# Side-chain replacements in a nanobody against an Aliarcobacter GGDEF domain

The target is a GGDEF domain-containing protein from Aliarcobacter, and the sequence may represent only one domain. The site combines a helical face with neighbouring strand and loop residues.

Target sequence: MDYFKKVNDNFGHQIGDEVLIESAQVLSKNIRNVDILGRWGGEEFLVICPETKIEDAIKVASHINAAIKLHKFTTYPNTVTISLGVATFSKHIKNVDDIILNADKALYQAKEEGRDKVIAFYE

Starting nanobody: QVQLQESGGGLVQAGGSLRLSCKASGITFSNYEMTWYRQAPGKERELVALILFDGTIMTVDSVKGRFTISRDNVQNTVYLEMNNLKPEDTAVYYCNANLNGRGLDYWGQGTQVTVSS

Predicted complex (target, then binder):
Amino acid sequence: MDYFKKVNDNFGHQIGDEVLIESAQVLSKNIRNVDILGRWGGEEFLVICPETKIEDAIKVASHINAAIKLHKFTTYPNTVTISLGVATFSKHIKNVDDIILNADKALYQAKEEGRDKVIAFYE
Amino acid sequence: QVQLQESGGGLVQAGGSLRLSCKASGITFSNYEMTWYRQAPGKERELVALILFDGTIMTVDSVKGRFTISRDNVQNTVYLEMNNLKPEDTAVYYCNANLNGRGLDYWGQGTQVTVSS
């Protein structure tokens, strides 16, 4: 979630919590039935795409990114955007924690490069 | 080297129609997400419609049913068909190309649309 601290600081935690709930609902509608959505932290989500190539994972991420920024939130008056980092298994990476670390690196890059974008981790 | 050139703007009476075009060069057009934004005087730039590289279309509610986005990957062009135009549609319309996965994006210079009552 981009700039979420500002949502809480400017509009309070109740509006911030409502933004998070609505964002999760939008994400759920924009992932496949086989995909798994989880809350990873206070303002971070994790989507697991089983048996999915990096190209198709980028498609899922692109749909989520577009859906969030077009979503009209109920109580929050401004546009919300989301930055996404995408990573996949490779034969050199066999640990779930390494995949999550790589996705987090790509997410950090998306935030550093202006937010509101999808970046995939490439080895 | 990468260029996006908008065209098709102009002055039109309320209820009229316009078709905006954005021709791209210097990119592999079929891989890019194409988006139309607009910015009215004194307002922030707002998203109007987008078309993903897989052909998926998303349109904001305020223009849904009136505006249609499409793309032609042979001509490297994205279109915005604007019907039943209203004075509140008056803005500079910008074309954006985004390569998801790489985080690359490019902007056109914009084309003015003015709708008079």

All structures were generated by modelling, and all binding effects were predicted from them rather than measured. Numbering is sequential along each chain and follows no antibody scheme. Every replacement was in the nanobody and was made on the running best, initially the starting design.

## 1. Leu52Pro, Asp54Trp and Arg102Ala

In CDR2, Leu52 lay against target His63 and Asp54 hydrogen-bonded to it, while CDR3 Arg102 rested on target Tyr122. With all three replaced, predicted affinity was lower. No reliable binding arrangement emerged, and the loss could not be assigned to one replacement.

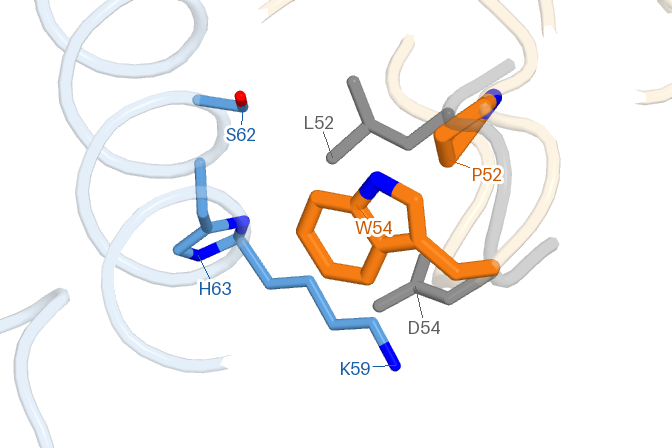
Asp54Trp and Leu52Pro near target Lys59, Ser62 and His63, with old side chains gray, new ones orange and target residues blue. Each close-up shows one of several predicted models, with close polar atoms joined by dashes; the discussion ignores those that don't recur across predictions.

## 2. Gly101Lys

Gly101 in CDR3 formed backbone-to-backbone hydrogen bonds with target Val118 and Ala120. Lysine was predicted to destabilize the complex severely, and the nanobody could not be placed with confidence. A long side chain probably hindered this close approach to the strand.

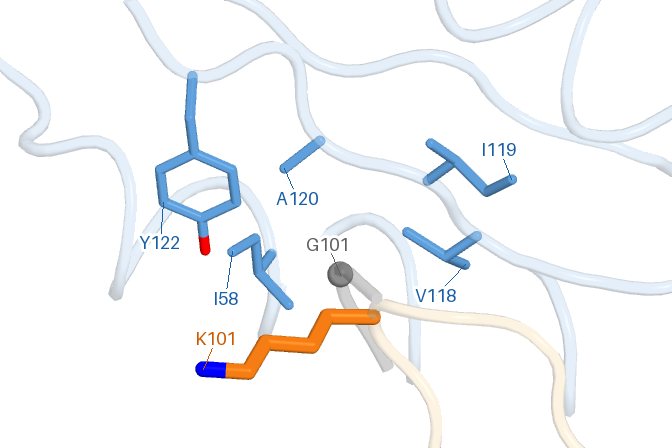
Gly101Lys beside target Val118, Ile119 and Ala120.

## 3. Leu50Val, Leu52Phe and Asp54Glu

CDR2 Leu50 contacted target Ala66 and Leu70, while Leu52 and Asp54 engaged target His63. Predicted affinity was much lower for this variant. Its position was too uncertain for contacts to explain why.

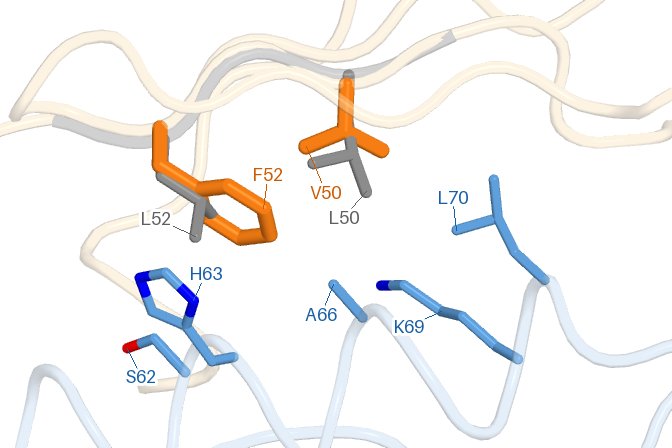
Leu52Phe and Leu50Val, overlaid on the earlier design's pose, near target His63, Ala66 and Leu70.

## 4. Gly103Ala

The backbone of CDR3 Gly103 hydrogen-bonded to target Lys117. Adding a methyl group lowered predicted affinity and left the docking uncertain. The loop may need a backbone shape that glycine adopts most easily.

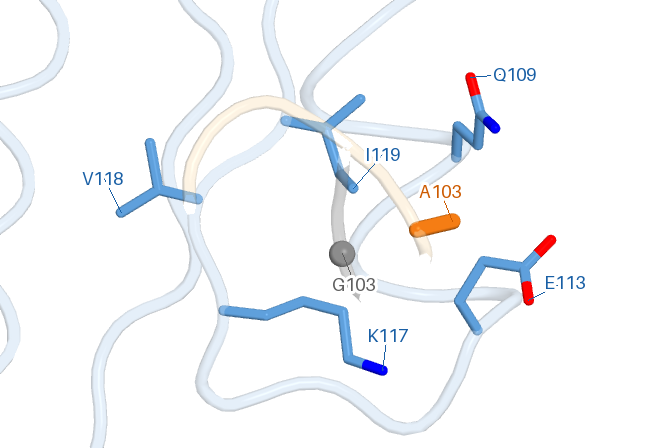
Gly103Ala near target Glu113, Lys117 and Val118.

## 5. Gly103Pro

Proline replaced the same glycine bonded to target Lys117. The complex was predicted to be strongly destabilized, with no dependable orientation. Proline restricts the backbone and lacks an amide hydrogen, either of which could explain why it fared worse than alanine.

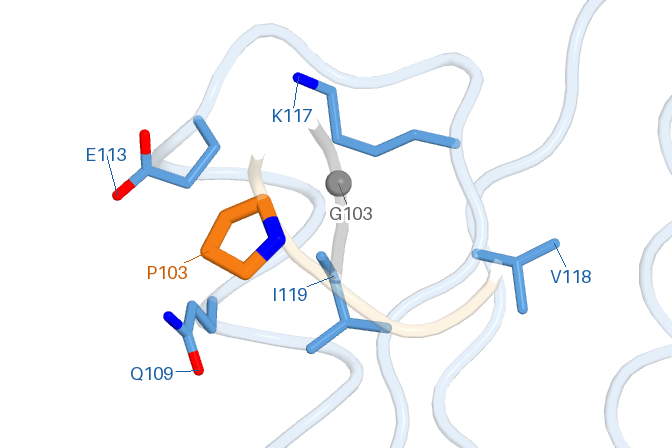
Gly103Pro near target Glu113, Lys117 and Val118.

## 6. Leu52Phe and Asp54Glu

Two nanobody contacts with target His63 were enlarged, this time with Leu50 retained. Predicted affinity was far lower, and no convincing complex emerged. Leu50Val was therefore not needed for a loss like that of variant 3.

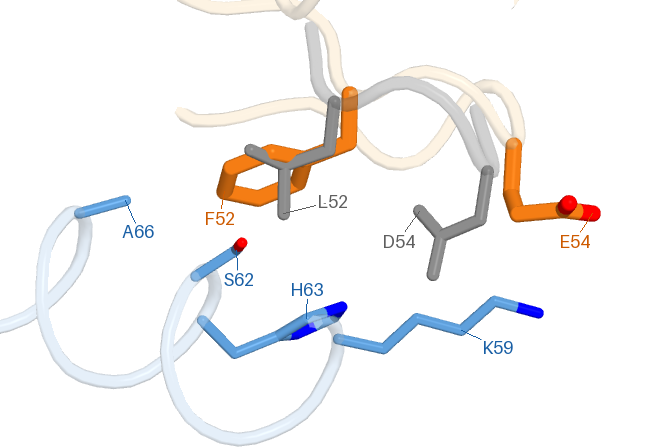
Leu52Phe and Asp54Glu, superimposed on the earlier design's pose, near target Lys59, Ser62, His63 and Ala66.

## 7. Leu52Ser and Asp105Glu

Leu52 leaned on target His63, whereas CDR3 Asp105 only grazed target Lys117. The pair was predicted to destabilize the complex greatly, and placement was unreliable. Serine may have offered the histidine too little surface, although neither replacement was tested alone.

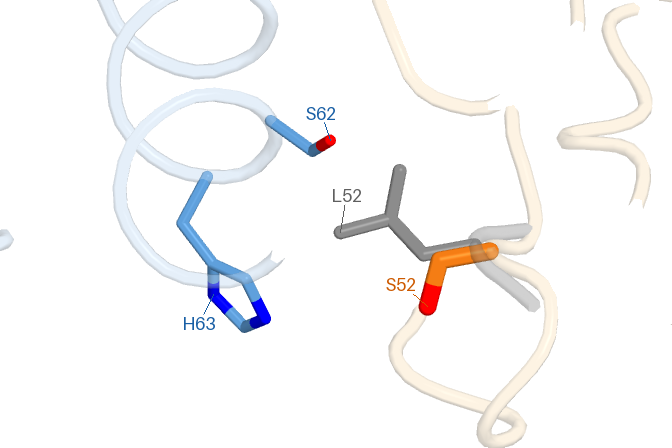
Leu52Ser, laid onto the earlier design's pose, beside target Ser62 and His63.

## 8. Met58Ile

CDR2 Met58 spanned a nonpolar patch of target Ala66, Ala67 and Leu70. Isoleucine gave much lower predicted affinity and no well-defined docking. Although also hydrophobic, it is shorter and branched, and probably could not follow the helix surface as methionine did.

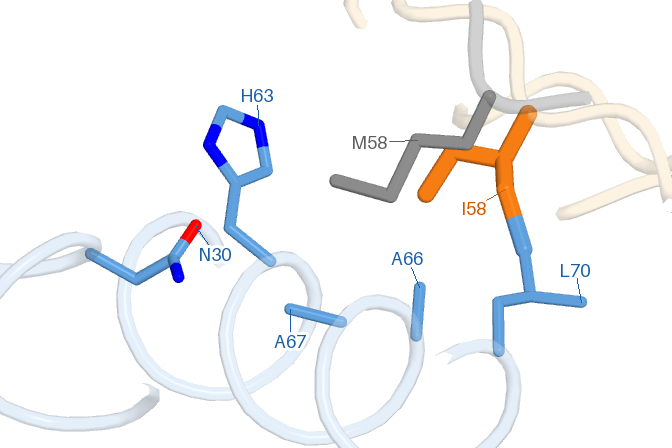
Met58Ile facing target His63, Ala66, Ala67 and Leu70.

## 9. Glu33Gln and Asn100Pro

CDR1 Glu33 formed a salt bridge with target Lys69. CDR3 Asn100 hydrogen-bonded to target Ser62 and lay against both it and target Val118. Predicted affinity was higher, and this variant became the running best.

Gln33 only brushed target Lys69, and Pro100 lightly touched target Ile58, Ser62 and Val118, so the contacts did not explain the gain. Proline may have steadied CDR3, or the amide may have been cheaper to shield from water than a charge, but the two effects were not separated.

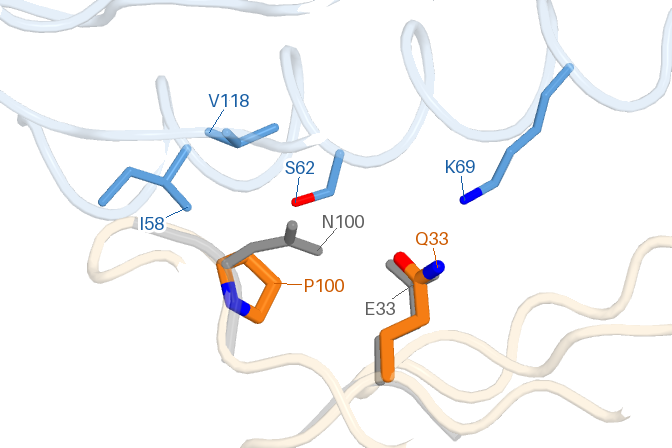
Asn100Pro and Glu33Gln with target Ile58, Ser62, Lys69 and Val118.

## 10. Asp54Glu

Asp54, hydrogen-bonded to target His63, was lengthened by one methylene in the new running best. This was predicted to destabilize the complex. Glu54 kept the bond, but nanobody Met58 lost contact with target Ala67, suggesting that the extra length shifted CDR2 in this background.

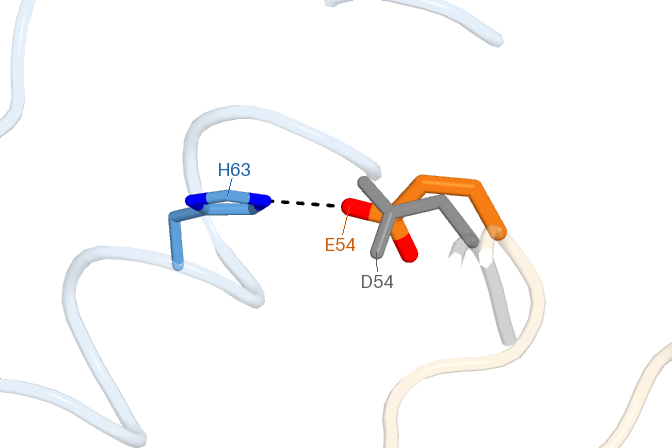
Asp54Glu beside target His63.

## 11. Thr56Pro

CDR2 Thr56 sat against target His63. With proline there, predicted affinity was lower. The histidine contact persisted and nanobody Leu52 reached target Ser62, but nanobody Met58 again left target Ala67. The rigid ring may have tilted the loop unfavorably.

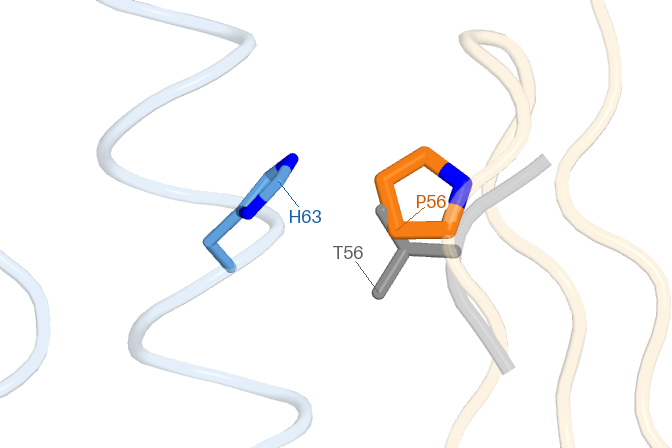
Thr56Pro beside target His63.

## 12. Gly101Met

Methionine replaced the glycine whose backbone paired with target Val118 and Ala120. A large destabilization was predicted, and the nanobody found no settled position. Since uncharged methionine behaved like lysine, bulk was a likelier cause than charge.

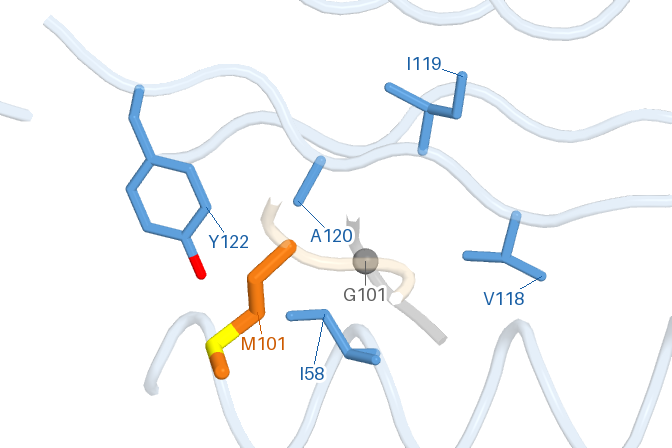
Gly101Met beside target Val118, Ile119 and Ala120.

## 13. Leu52Phe and Asp54Glu

These replacements of two residues contacting target His63 were revisited with Gln33 and Pro100 present. Predicted affinity was lower than for the running best.

Phe52 covered target Ser62 and His63, Glu54 held its hydrogen bond, and nanobody Met58 also reached the histidine. However, nanobody Leu50 lost contact with target Leu70, perhaps because the larger residues prevented CDR2 from seating evenly.

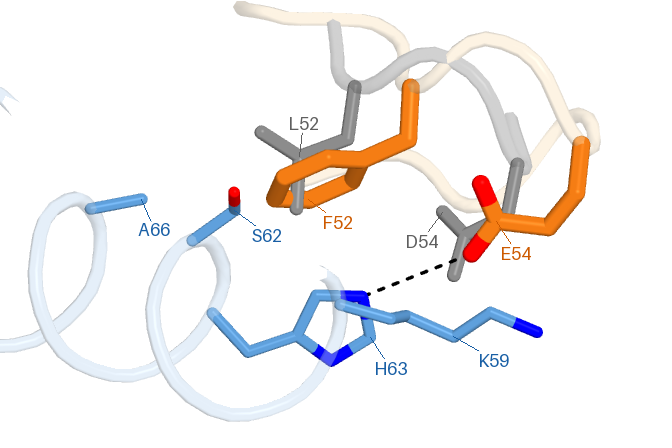
Leu52Phe and Asp54Glu with target Lys59, Ser62, His63 and Ala66.

## 14. Leu50Val, Leu52Phe and Asp54Glu

The same pair at target His63 was combined with shortening of Leu50, which contacted target Ala66 and Leu70 in the running best. Together they were predicted to stabilize the complex, and all three were carried forward.

Val50 barely reached target Ala66, while Phe52 extended across target Ser62, His63 and Ala66. Glu54 bonded to the histidine and lay against target Lys59. Framework Tyr37 gained a hydrogen bond to target Lys69, and nanobody Met58 contacted target His63. Nanobody Phe53 left target Lys59, and Gly101 lost its bond to target Val118.

Only Leu50Val distinguished this variant from variant 13, suggesting that valine made room for phenylalanine. The same trio had fared poorly in variant 3, so its benefit depended on Gln33, Pro100 or both.

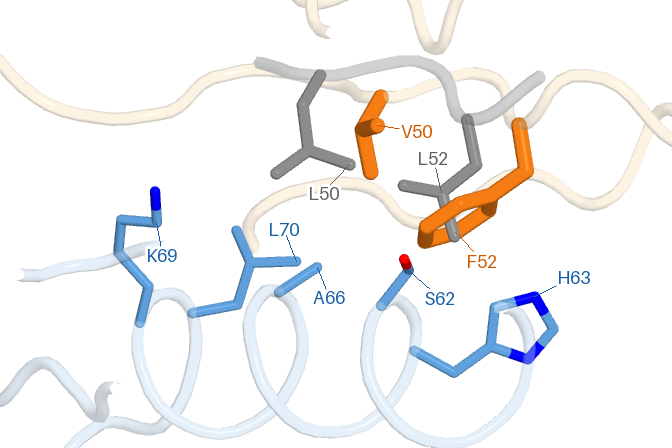
Leu52Phe and Leu50Val with target Ser62, His63, Ala66, Lys69 and Leu70.

## 15. Gln33Phe, Ile57Thr and Arg102Glu

Gln33 now skimmed target Ser62, CDR2 Ile57 had no persistent target contact, and Arg102 rested on target Tyr122. Predicted affinity was far lower, with no trustworthy binding geometry. Losing arginine's stacking on the aromatic ring may have contributed, but either other replacement could have been responsible.

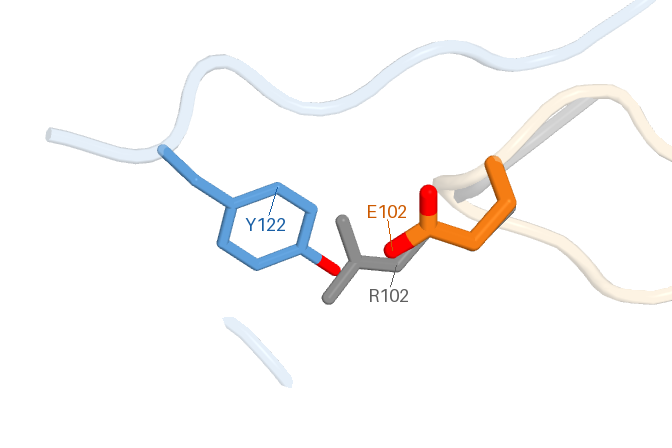
Arg102Glu beside target Tyr122.

## 16. Phe53Leu

CDR2 Phe53 no longer made a lasting contact with the target. Leucine raised predicted affinity, giving a new running best. It made no lasting contact either, so any benefit was probably indirect, perhaps through loop shape.

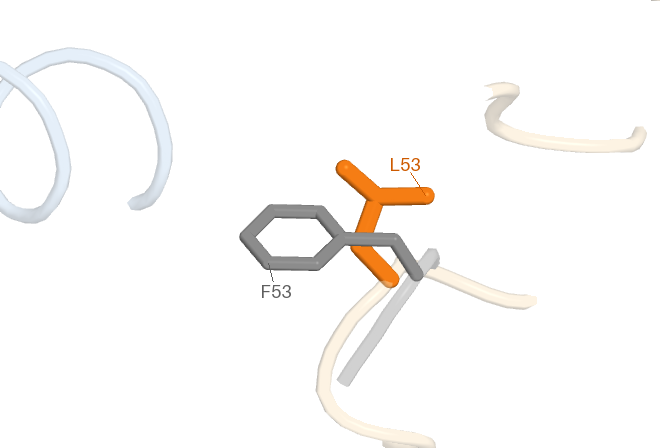
Phe53Leu, with no target residue near enough to be drawn.

## 17. Phe52Leu, Glu54Asp and Pro100Ala

Phe52 covered target Ser62, His63 and Ala66, Glu54 bonded to that histidine, and Pro100 lightly touched target Ile58 and Ser62. Replacing them was predicted to destabilize the complex.

Leu52 reached only the histidine, while Asp54 and Ala100 preserved their predecessors' contacts. Framework Glu44 lost hydrogen bonds to target Thr79, and nanobody Met58 left target Ala67. Leucine may have underfilled the space beside Val50, although alanine could also have loosened CDR3.

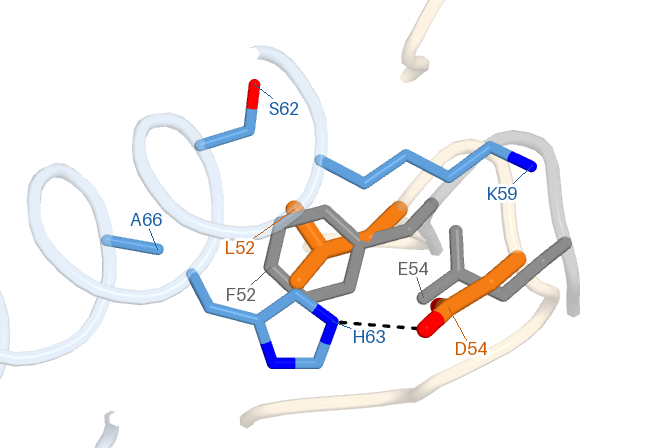
Phe52Leu and Glu54Asp with target Lys59, Ser62, His63 and Ala66.

## 18. Gly101Ser

Gly101 still paired through its backbone with target Ala120. Serine lowered predicted affinity, despite keeping that bond and adding contact with target Tyr122. The penalty was milder than for lysine or methionine, consistent with a cramped position where even a small side chain carries a cost.

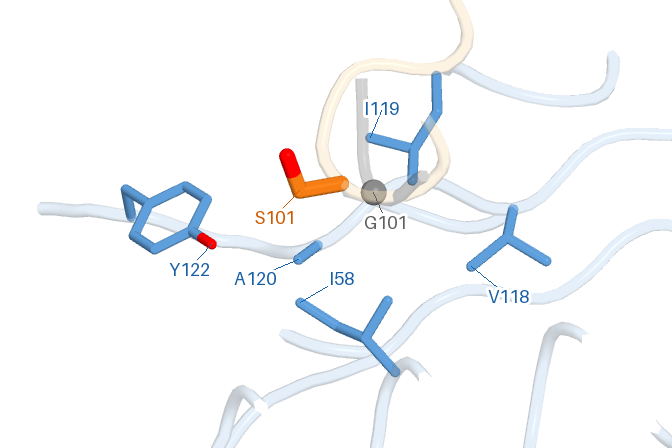
Gly101Ser near target Val118, Ala120 and Tyr122.

## The best design and what the target favors

Variant 16 was the best overall, carrying Glu33Gln, Leu50Val, Leu52Phe, Phe53Leu, Asp54Glu and Asn100Pro. Its predicted affinity was much higher than that of the starting design, and its interface was modelled with moderate confidence.

Final nanobody: QVQLQESGGGLVQAGGSLRLSCKASGITFSNYQMTWYRQAPGKERELVAVIFLEGTIMTVDSVKGRFTISRDNVQNTVYLEMNNLKPEDTAVYYCNANLPGRGLDYWGQGTQVTVSS

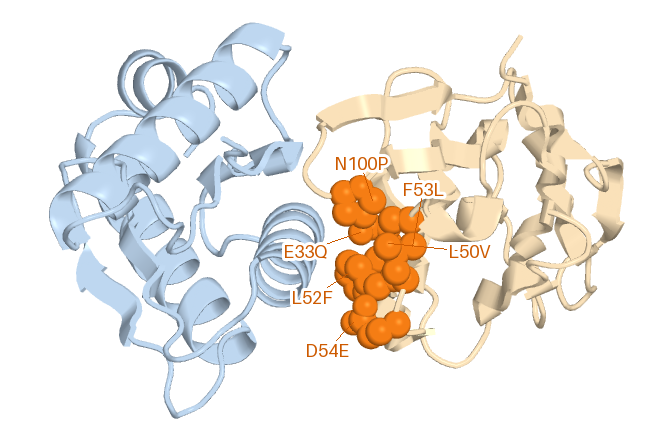
The whole final complex, with the target pale blue, the nanobody pale orange and side chains that differ from the start as orange spheres.

On the target helix, the predictions favored surrounding His63 with nanobody Phe52, Thr56, flexible Met58 and a hydrogen-bonding acid at position 54. The phenylalanine and glutamate helped only alongside the smaller Val50, in the Gln33 and Pro100 background. Target Ala66, Ala67 and Leu70 took nonpolar cover from Met58, with framework Leu47 and Val60 also meeting the leucine. Framework Tyr37 and Glu44 supplied hydrogen bonds to target Lys69 and Thr79, respectively, though neither was varied.

Along the target strand, the predictions favored glycine at nanobody positions 101 and 103, whose backbones bonded to target Lys117, Val118 and Ala120. Between them, Arg102 rested on target Tyr122, but its contribution was never isolated. The predictions argued against side chains at either glycine, proline at 56, isoleucine at 58, and enlarging residues 52 and 54 without making room at 50.